The target is a putative Zn-dependent peptidase from Candidatus Hepatoplasma crinochetorum, possibly just one domain of it. The site is a surface of strands and their connecting loops.

Target sequence: MENFRRIFMSKNSLILLAKGDVEIAAQIFNYEQIREIRADLKKFEVKILMNYDESYYRVFSVNPKDQTEEELKKAEDEIIKFHANLVNASMKLTPDEVKKIQKLQKEQREQ

Starting design, a 79-residue minibinder: MTKTEKLVLRPLLQIFLAAAEPGLMKEVYEFFEGNLKPETRKAAKKIVALMDEYAKSKDPKKKEALEQEVVQKINSKLQ

The predicted pose of the binder on its target:
């Protein structure tokens, strides 16, 4: 009775895999079809908007419930890291641009 | 083949057609390996090897033939 998840960021797609006792699933999001990538640090989630859909897909999240302040900061770092990795993979940013995005998001958190 | 095993082959084909690159399909197979019986694992490993050869090839005619073989082998198993 275990549920497992795996995420791959390939050259052209974000791939979400899930397996458990009842369900086996894959979702594939081609980077060229991603219209927007949004990090929400208050909800601890990353979501995307695809060209072909009006609704956002939640592609990563961390449960903030019953966590210490230190654990919440760690969860925010995970959200920031995932978002930066997806932006880098999908938009072919330079390493300096990726670092700039990560720094701005961390400074926003501290405000 | 079991219903669960058929449910593994469909994602393998979907990911292969959408995003194949060297090494990726082996990692995807390894994620699902425990859901397959030994005889299915043997067949799936052969298919994954063809998928990897496809991803590594730079010859368009060879890639087309490998893709067709992968699709035929998976569809045959889904019957």
């Amino acid at each position: 009775m275990e549920n497992f998840r795996r995420i791959f960021m390939s050259k052209n797609s974000l791939i979400l895999l899930a397996k458990g006792d009842v369900e086996i699933a894959a979702q594939i999001f081609n980077y060229e079809q991603i219209r927007e990538i949004r990090a929400d640090l208050k909800k601890f989630e990353v979501k995307i908007l695809m060209n072909y859909d009006e609704s956002y897909y939640r592609v990563f999240s961390v449960n903030p419930k019953d966590q210490t302040e230190e654990e919440l900061k760690k969860a925010e770092d995970e959200i920031i890291k995932f978002h930066a990795n997806l932006v880098n993979a999908s938009m072919k940013l330079t390493p300096d641009e990726v670092k700039k995005i990560q720094k701005l998001q961390k400074e926003q958190r501290e405000q | 083949m079991t219903k669960t095993e058929k449910l593994v082959l469909r994602p393998l084909l979907q990911i292969f057609l959408a995003a194949a690159e060297p090494g990726l399909m082996k990692e995807v197979y390894e994620f699902f390996e425990g859901n397959l019986k030994p005889e299915t694992r043997k067949a799936a490993k052969k298919i994954v090897a063809l998928m990897d050869e496809y991803a590594k090839s730079k010859d368009p005619k060879k890639k087309e033939a490998l893709e067709q073989e992968v699709v035929q082998k998976i569809n045959s198993k889904l019957q």

The binder's first two helices cover the target's hydrophobic F4, F8, I15, L17, I24 and I28, bordered by R6, K19 and a polar S10–N12 loop. All structures and effects on binding here are computational judgments from a predictive model, not measurements. Each variant is made from the best design so far, called the template.

## Positions 8, 18 and 19

What does V8->L/A18->G/A19->E do? Binder V8 touches target I24, binder A18 meets target N12 and I28, and binder A19 skims the polar loop.

The variant ranks lower. Although binder E19 hydrogen-bonds to target S10 and S13, and L8 adds target A25, glycine loses target I28 and may loosen the helix.

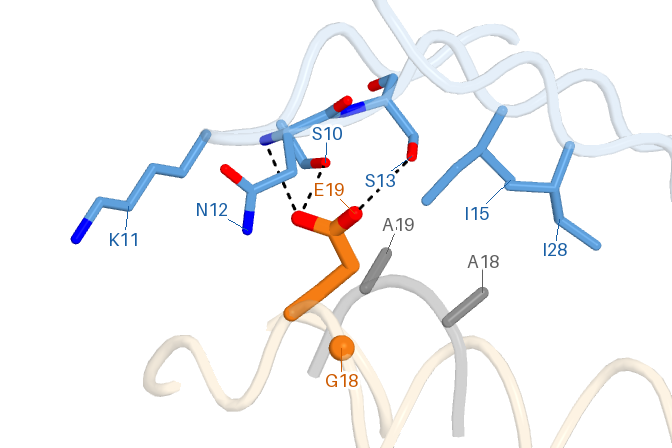
A19->E and A18->G near target S10, N12, S13 and I28, with old side chains gray, new ones orange and target residues blue. Here and below, any dashes link polar atoms that lie close in one sampled model; a bond that most other predictions lack is treated as absent in the text.

## Positions 7 and 32

How does L7->Q/F32->Y fare? Both original residues touch target I24, and F32 also meets target L17.

This is a better predicted binder and becomes the template. Glutamine keeps its contact, while tyrosine reaches target K19 and hydrogen-bonds to the target backbone at A18 and A25. Either change could be responsible.

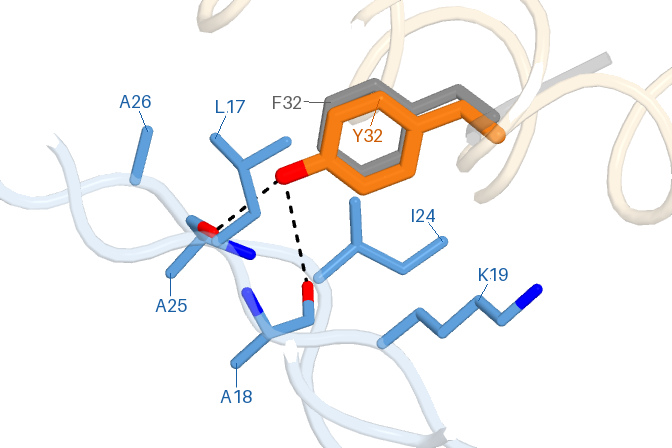
F32->Y among target L17, A18, K19, I24 and A25.

## Positions 11, 32 and 35

What follows from P11->I/Y32->F/N35->F? Binder P11 rests on target A25, Y32 makes those backbone bonds, and N35 touches target I24.

The variant ranks higher, and all three changes carry forward. Binder I11 spans target I24–A26, and F35 covers target K19, V22 and I24. Broader hydrophobic contact, perhaps with a steadier proline-free helix, seems to outweigh the lost bonds.

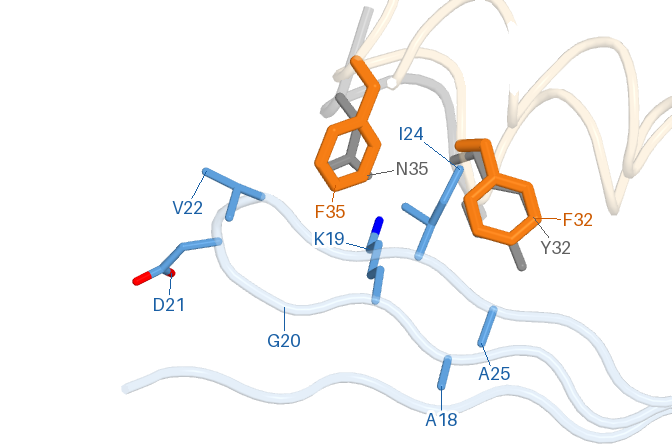
Y32->F and N35->F beside target K19, V22, I24 and A25.

## Positions 15, 27 and 32

What happens with the shorter side chains of I15->V/E27->D/F32->V? Binder I15 touches target I15 and I28, E27 forms a salt bridge with target R6, and F32 covers target L17 and I24.

This is expected to be a weaker binder. Binder V15 keeps both partners, but D27 loses the bridge and V32 loses target L17, probably for lack of reach.

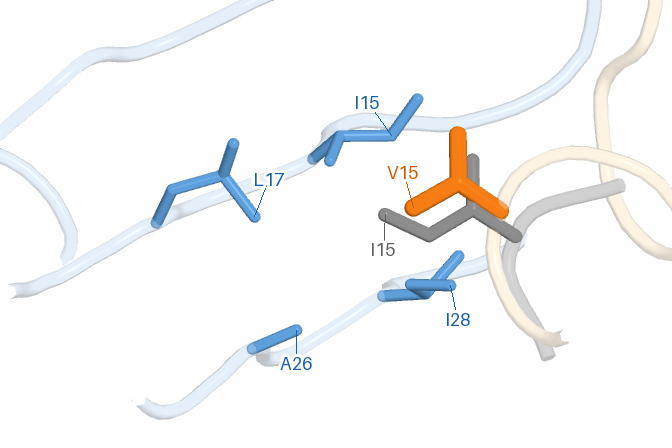
Binder I15->V facing target I15 and I28.

## Positions 24 and 31

How does L24->Y/F31->M compare? Binder L24 touches target F8 and I15, while F31 lies across target F4–R6 and L17–K19.

It ranks far lower. No reliable bound arrangement emerges, so the new contacts are unknown and neither change can be singled out.

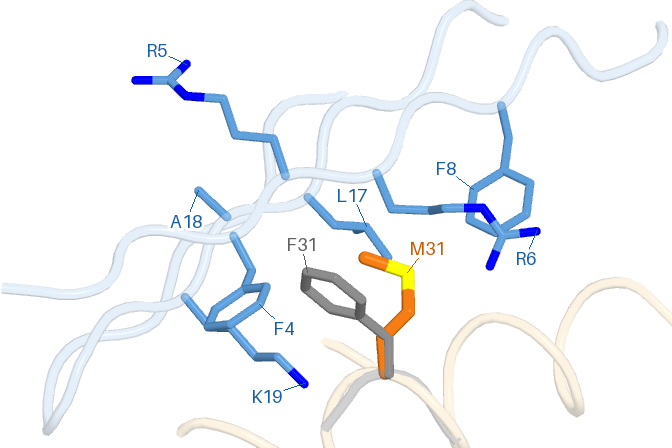
F31->M near target F4, R6, L17 and K19, with the variant overlaid on the template's pose.

## Positions 7, 19 and 72

What comes of Q7->R/A19->G/Q72->S? Binder Q7 touches target I24, A19 grazes the target's polar loop, and binder Q72 has no lasting contact.

It ranks about level, so the template stays. Arginine adds a hydrogen bond to the backbone of target I24, possibly offset by binder A18 losing its bond to target N12.

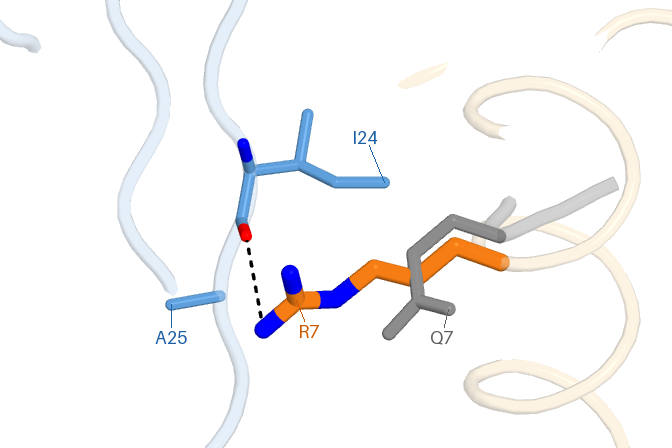
Q7->R beside target I24 and A25.

## Positions 21, 31 and 35

What does E21->H/F31->T/F35->Y bring? Binder E21 bonds to the backbone of target K11, F31 spans two target strands, and F35 covers target K19, V22 and I24.

The result is a far poorer predicted binder. Histidine loses the bond, threonine lets go of target L17–K19, and tyrosine reaches the target's N-terminus. Removing the ring at 31 may let the helix shift.

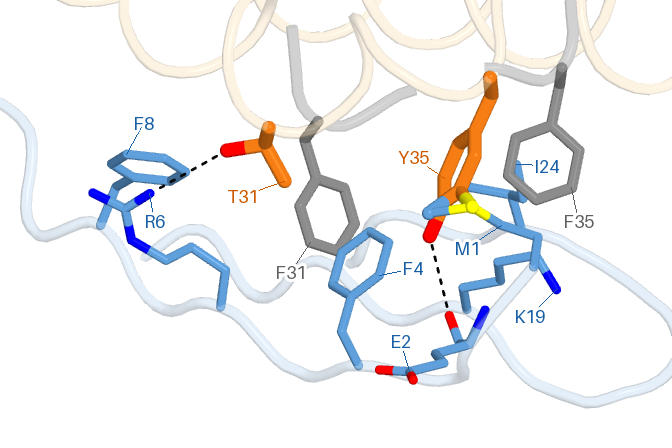
F31->T and F35->Y near target M1, F4, R6 and K19.

## Positions 15 and 21

Where does I15->M/E21->N land? Binder I15 sits against target I15 and I28, and E21 against target S10 and K11.

It ranks far lower. Both replacements keep those neighbours, but the bond to target K11 disappears, as does binder E27's salt bridge. The helices may sit differently.

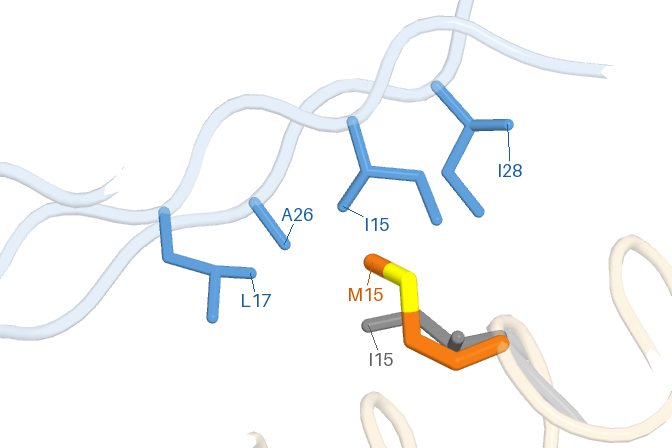
Binder I15->M among target I15, L17, A26 and I28.

## Positions 8, 19 and 37

What is the effect of V8->I/A19->G/K37->S? Binder V8 meets target I24, A19 brushes the target's polar loop, and binder K37 has no regular partner.

Predicted binding is essentially unchanged, and the template stays. Isoleucine still covers target I24, which apparently accepts either branched side chain.

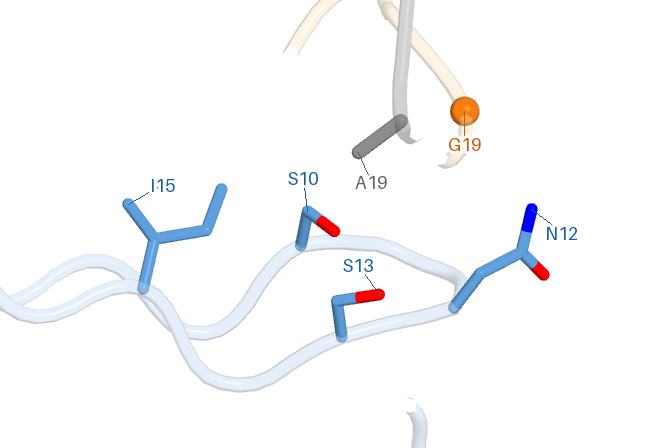
A19->G beside target S10, N12, S13 and I15.

## Positions 21 and 31

How does E21->Q/F31->L perform? Binder E21 bonds to target K11, and F31 bridges the strands carrying target R6 and L17.

A weaker binder is expected. Glutamine preserves the bond, but leucine touches only target F4, R6 and F8. Losing the second strand is the likelier cause.

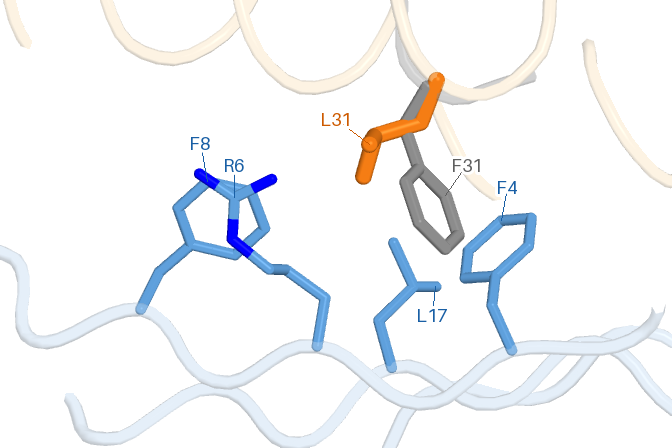
F31->L near target F4, R6, F8 and L17, with the old binder overlaid on the new pose.

## Positions 24, 41 and 58

What about L24->F/R41->K/K58->D? Of these binder residues, only L24 makes steady contact, with target F8 and I15.

The variant ranks lower. Phenylalanine keeps the same partners, so the contacts do not explain the drop.

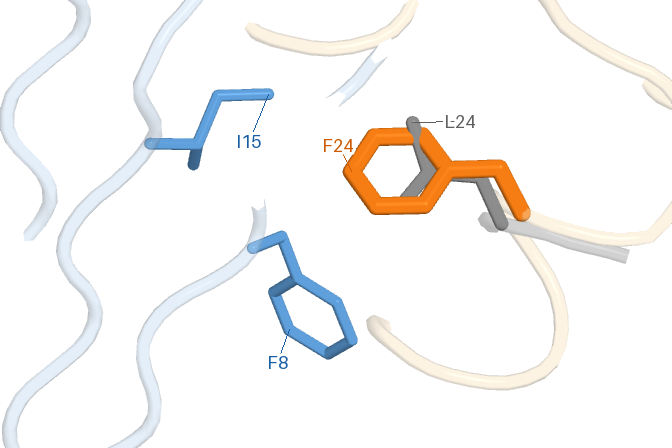
L24->F against target F8 and I15.

## Positions 21, 27 and 35

What does E21->V/E27->A/F35->L do? The binder's glutamates engage target K11 and R6, and F35 covers target K19, V22 and I24.

This is expected to be a much weaker binder. Valine falls out of contact, alanine cannot form the salt bridge, and leucine retains only target K19. These losses probably add up.

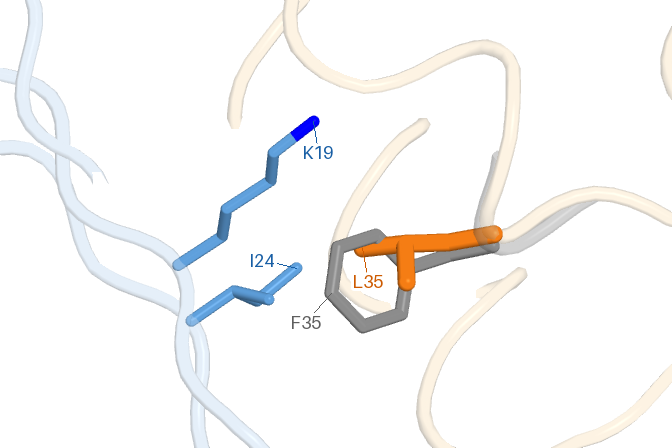
F35->L near target K19 and I24, with the old binder overlaid on the new pose.

## Positions 11, 14 and 24

How does I11->K/Q14->D/L24->Y fare? Binder I11 spans target I24–A26, Q14 meets target I28, and L24 touches target F8 and I15.

It ranks far lower. Tyrosine bonds to the backbone of target M9, but lysine keeps only target A26 and aspartate hardly reaches target I28. Charges may suit this nonpolar stretch poorly.

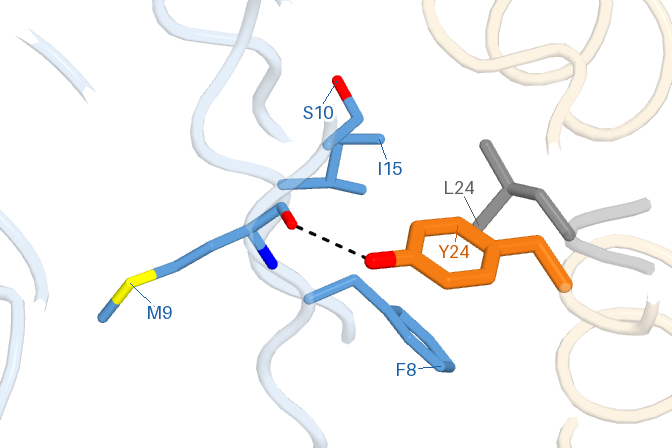
L24->Y beside target F8, M9, S10 and I15.

## Positions 4, 27 and 31

What follows from T4->L/E27->I/F31->W? Binder T4 grazes target V22 and I24, E27 pairs with target R6, and F31 spans two target strands.

It is a poorer predicted binder. Tryptophan keeps phenylalanine's contacts and leucine settles against target E23 and I24, making the lost salt bridge a plausible cause.

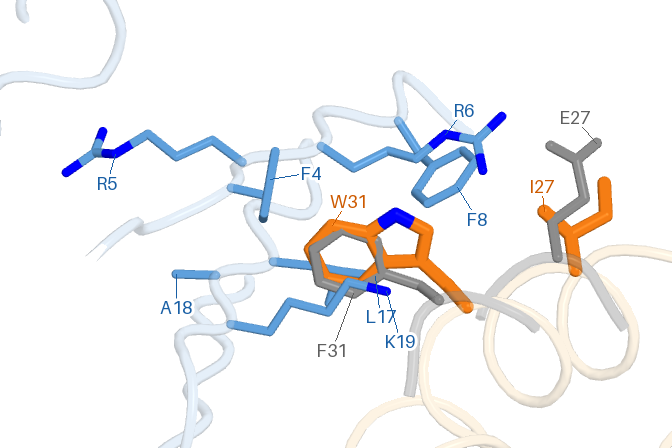
F31->W and E27->I near target F4, R6, F8 and L17.

## Positions 24, 27 and 31

Where does L24->T/E27->Q/F31->M land? Along the binder's second helix, these residues cover target F8 and I15, pair with target R6, and reach target L17–K19.

A far weaker binder is expected. Threonine disengages, glutamine loses the salt bridge, and methionine misses target A18 and K19, probably loosening the helix's hold.

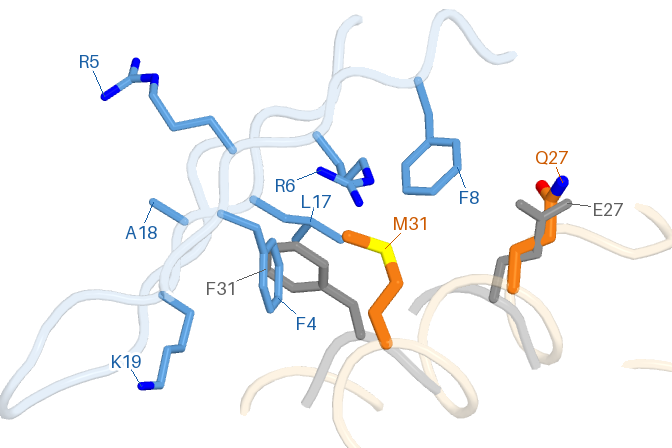
F31->M and E27->Q among target R6, F8, L17 and K19.

## Positions 18 and 32

What comes of A18->M/F32->Y? Binder A18 meets target N12 and I28, and F32 covers target L17 and I24.

It ranks about the same and is not kept. Those contacts persist, and tyrosine bonds to the backbone of target A25, suggesting that its hydroxyl offers little here.

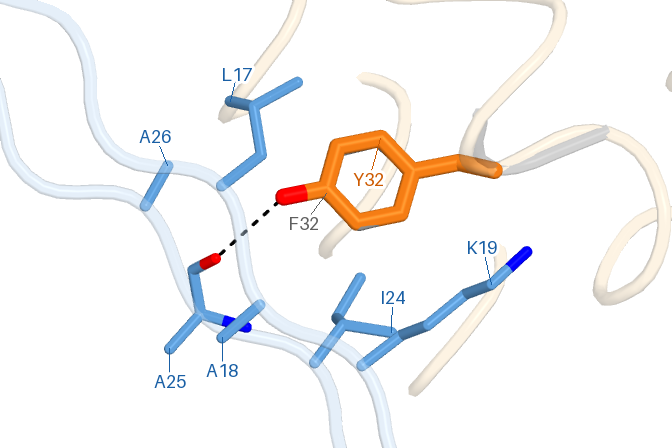
F32->Y beside target L17, I24 and A25.

## Positions 11, 19 and 35

How does I11->V/A19->K/F35->K compare? Binder I11 spans target I24–A26, A19 skims the target's polar loop, and F35 covers target K19, V22 and I24.

Predicted binding is similar, and the template stays. Valine loses target A26 and binder K35 loses target V22, but the lysine residues hydrogen-bond to target N12 and G20, perhaps compensating.

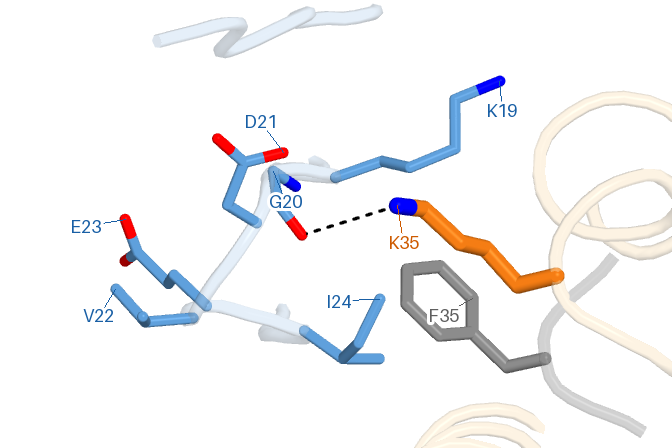
F35->K near target K19, G20, V22 and I24.

## Positions 19, 21 and 24

What does A19->G/E21->L/L24->M bring? Binder A19 brushes the polar loop, E21 bonds to target K11, and L24 touches target F8 and I15.

This is expected to be a stronger binder and becomes the template. Leucine lies against target S10 and K11, and methionine against target F8 and S10. Binder G19 and A18 bond backbone to backbone with target K11 and N12. Glycine's flexibility may let the loops fit together, but probably needs these neighbours, since earlier variants containing it gain nothing.

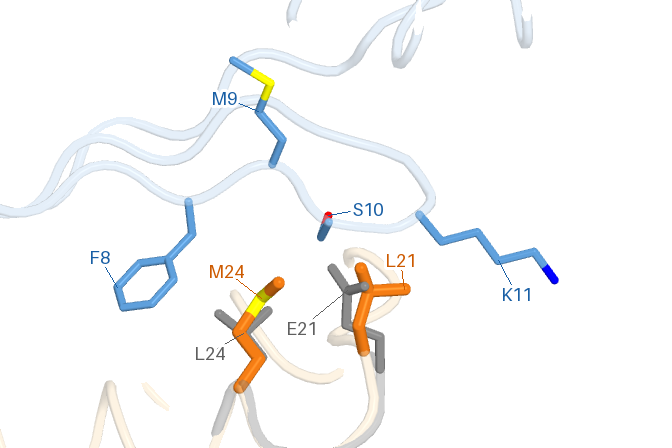
E21->L and L24->M beside target F8, S10 and K11, with the old binder overlaid on the new pose.

## Positions 7 and 11

What is the effect of Q7->L/I11->L? Both binder residues touch target I24, and I11 also meets target A26.

The ranking hardly moves, and the template stays. Both leucines keep the same partners, suggesting some tolerance here.

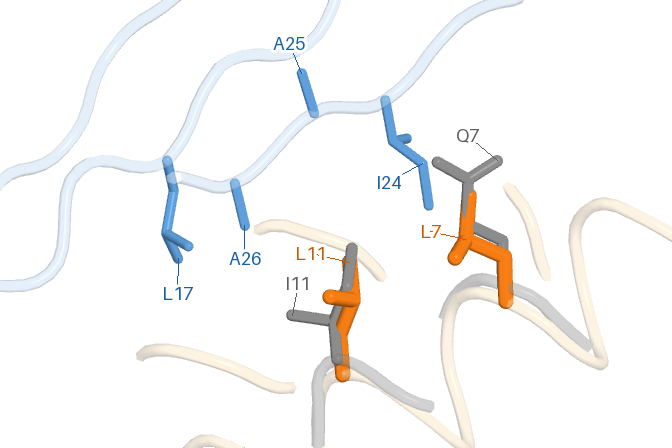
I11->L and Q7->L near target I24, A25 and A26.

## What this target wants

The best design carries L7->Q/P11->I/A19->G/E21->L/L24->M/N35->F. It ranks far higher than the start, and its interface is predicted with confidence.

Final sequence: MTKTEKQVLRILLQIFLAGALPGMMKEVYEFFEGFLKPETRKAAKKIVALMDEYAKSKDPKKKEALEQEVVQKINSKLQ

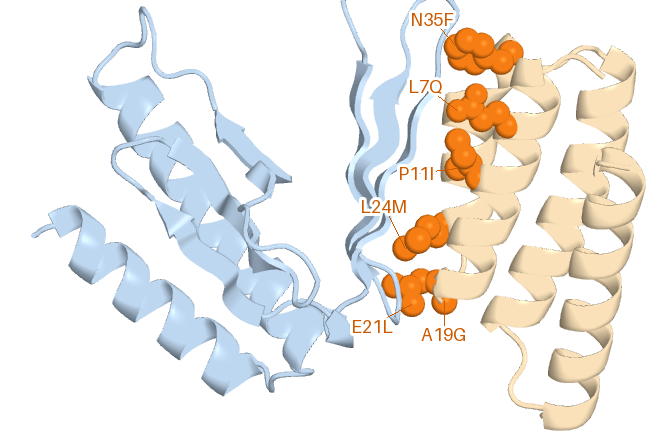
The final complex, with the target pale blue, the binder pale orange and side chains that differ from the start as orange spheres.

The predictions favor a large aromatic at binder position 31, spanning two target strands, and glutamate at 27, pairing with target R6. Every variant replacing F31 or losing that bridge ranks lower, though none isolates either effect.

Around these, they favor hydrophobic cover from binder I11, I15, V28, F32 and F35 over target F8, I15, L17, I24 and A26. Tyrosine at 32 and lysine at 35 appear tolerated. At the target's polar loop, binder G19, L21 and M24 are favored as a set, along with backbone hydrogen bonds.

The predictions discourage shrinking binder positions 27, 31 or 32, placing an aromatic at 24, and charging 11 and 14 together. Extra hydrogen bonds alone do not assure a better predicted binder.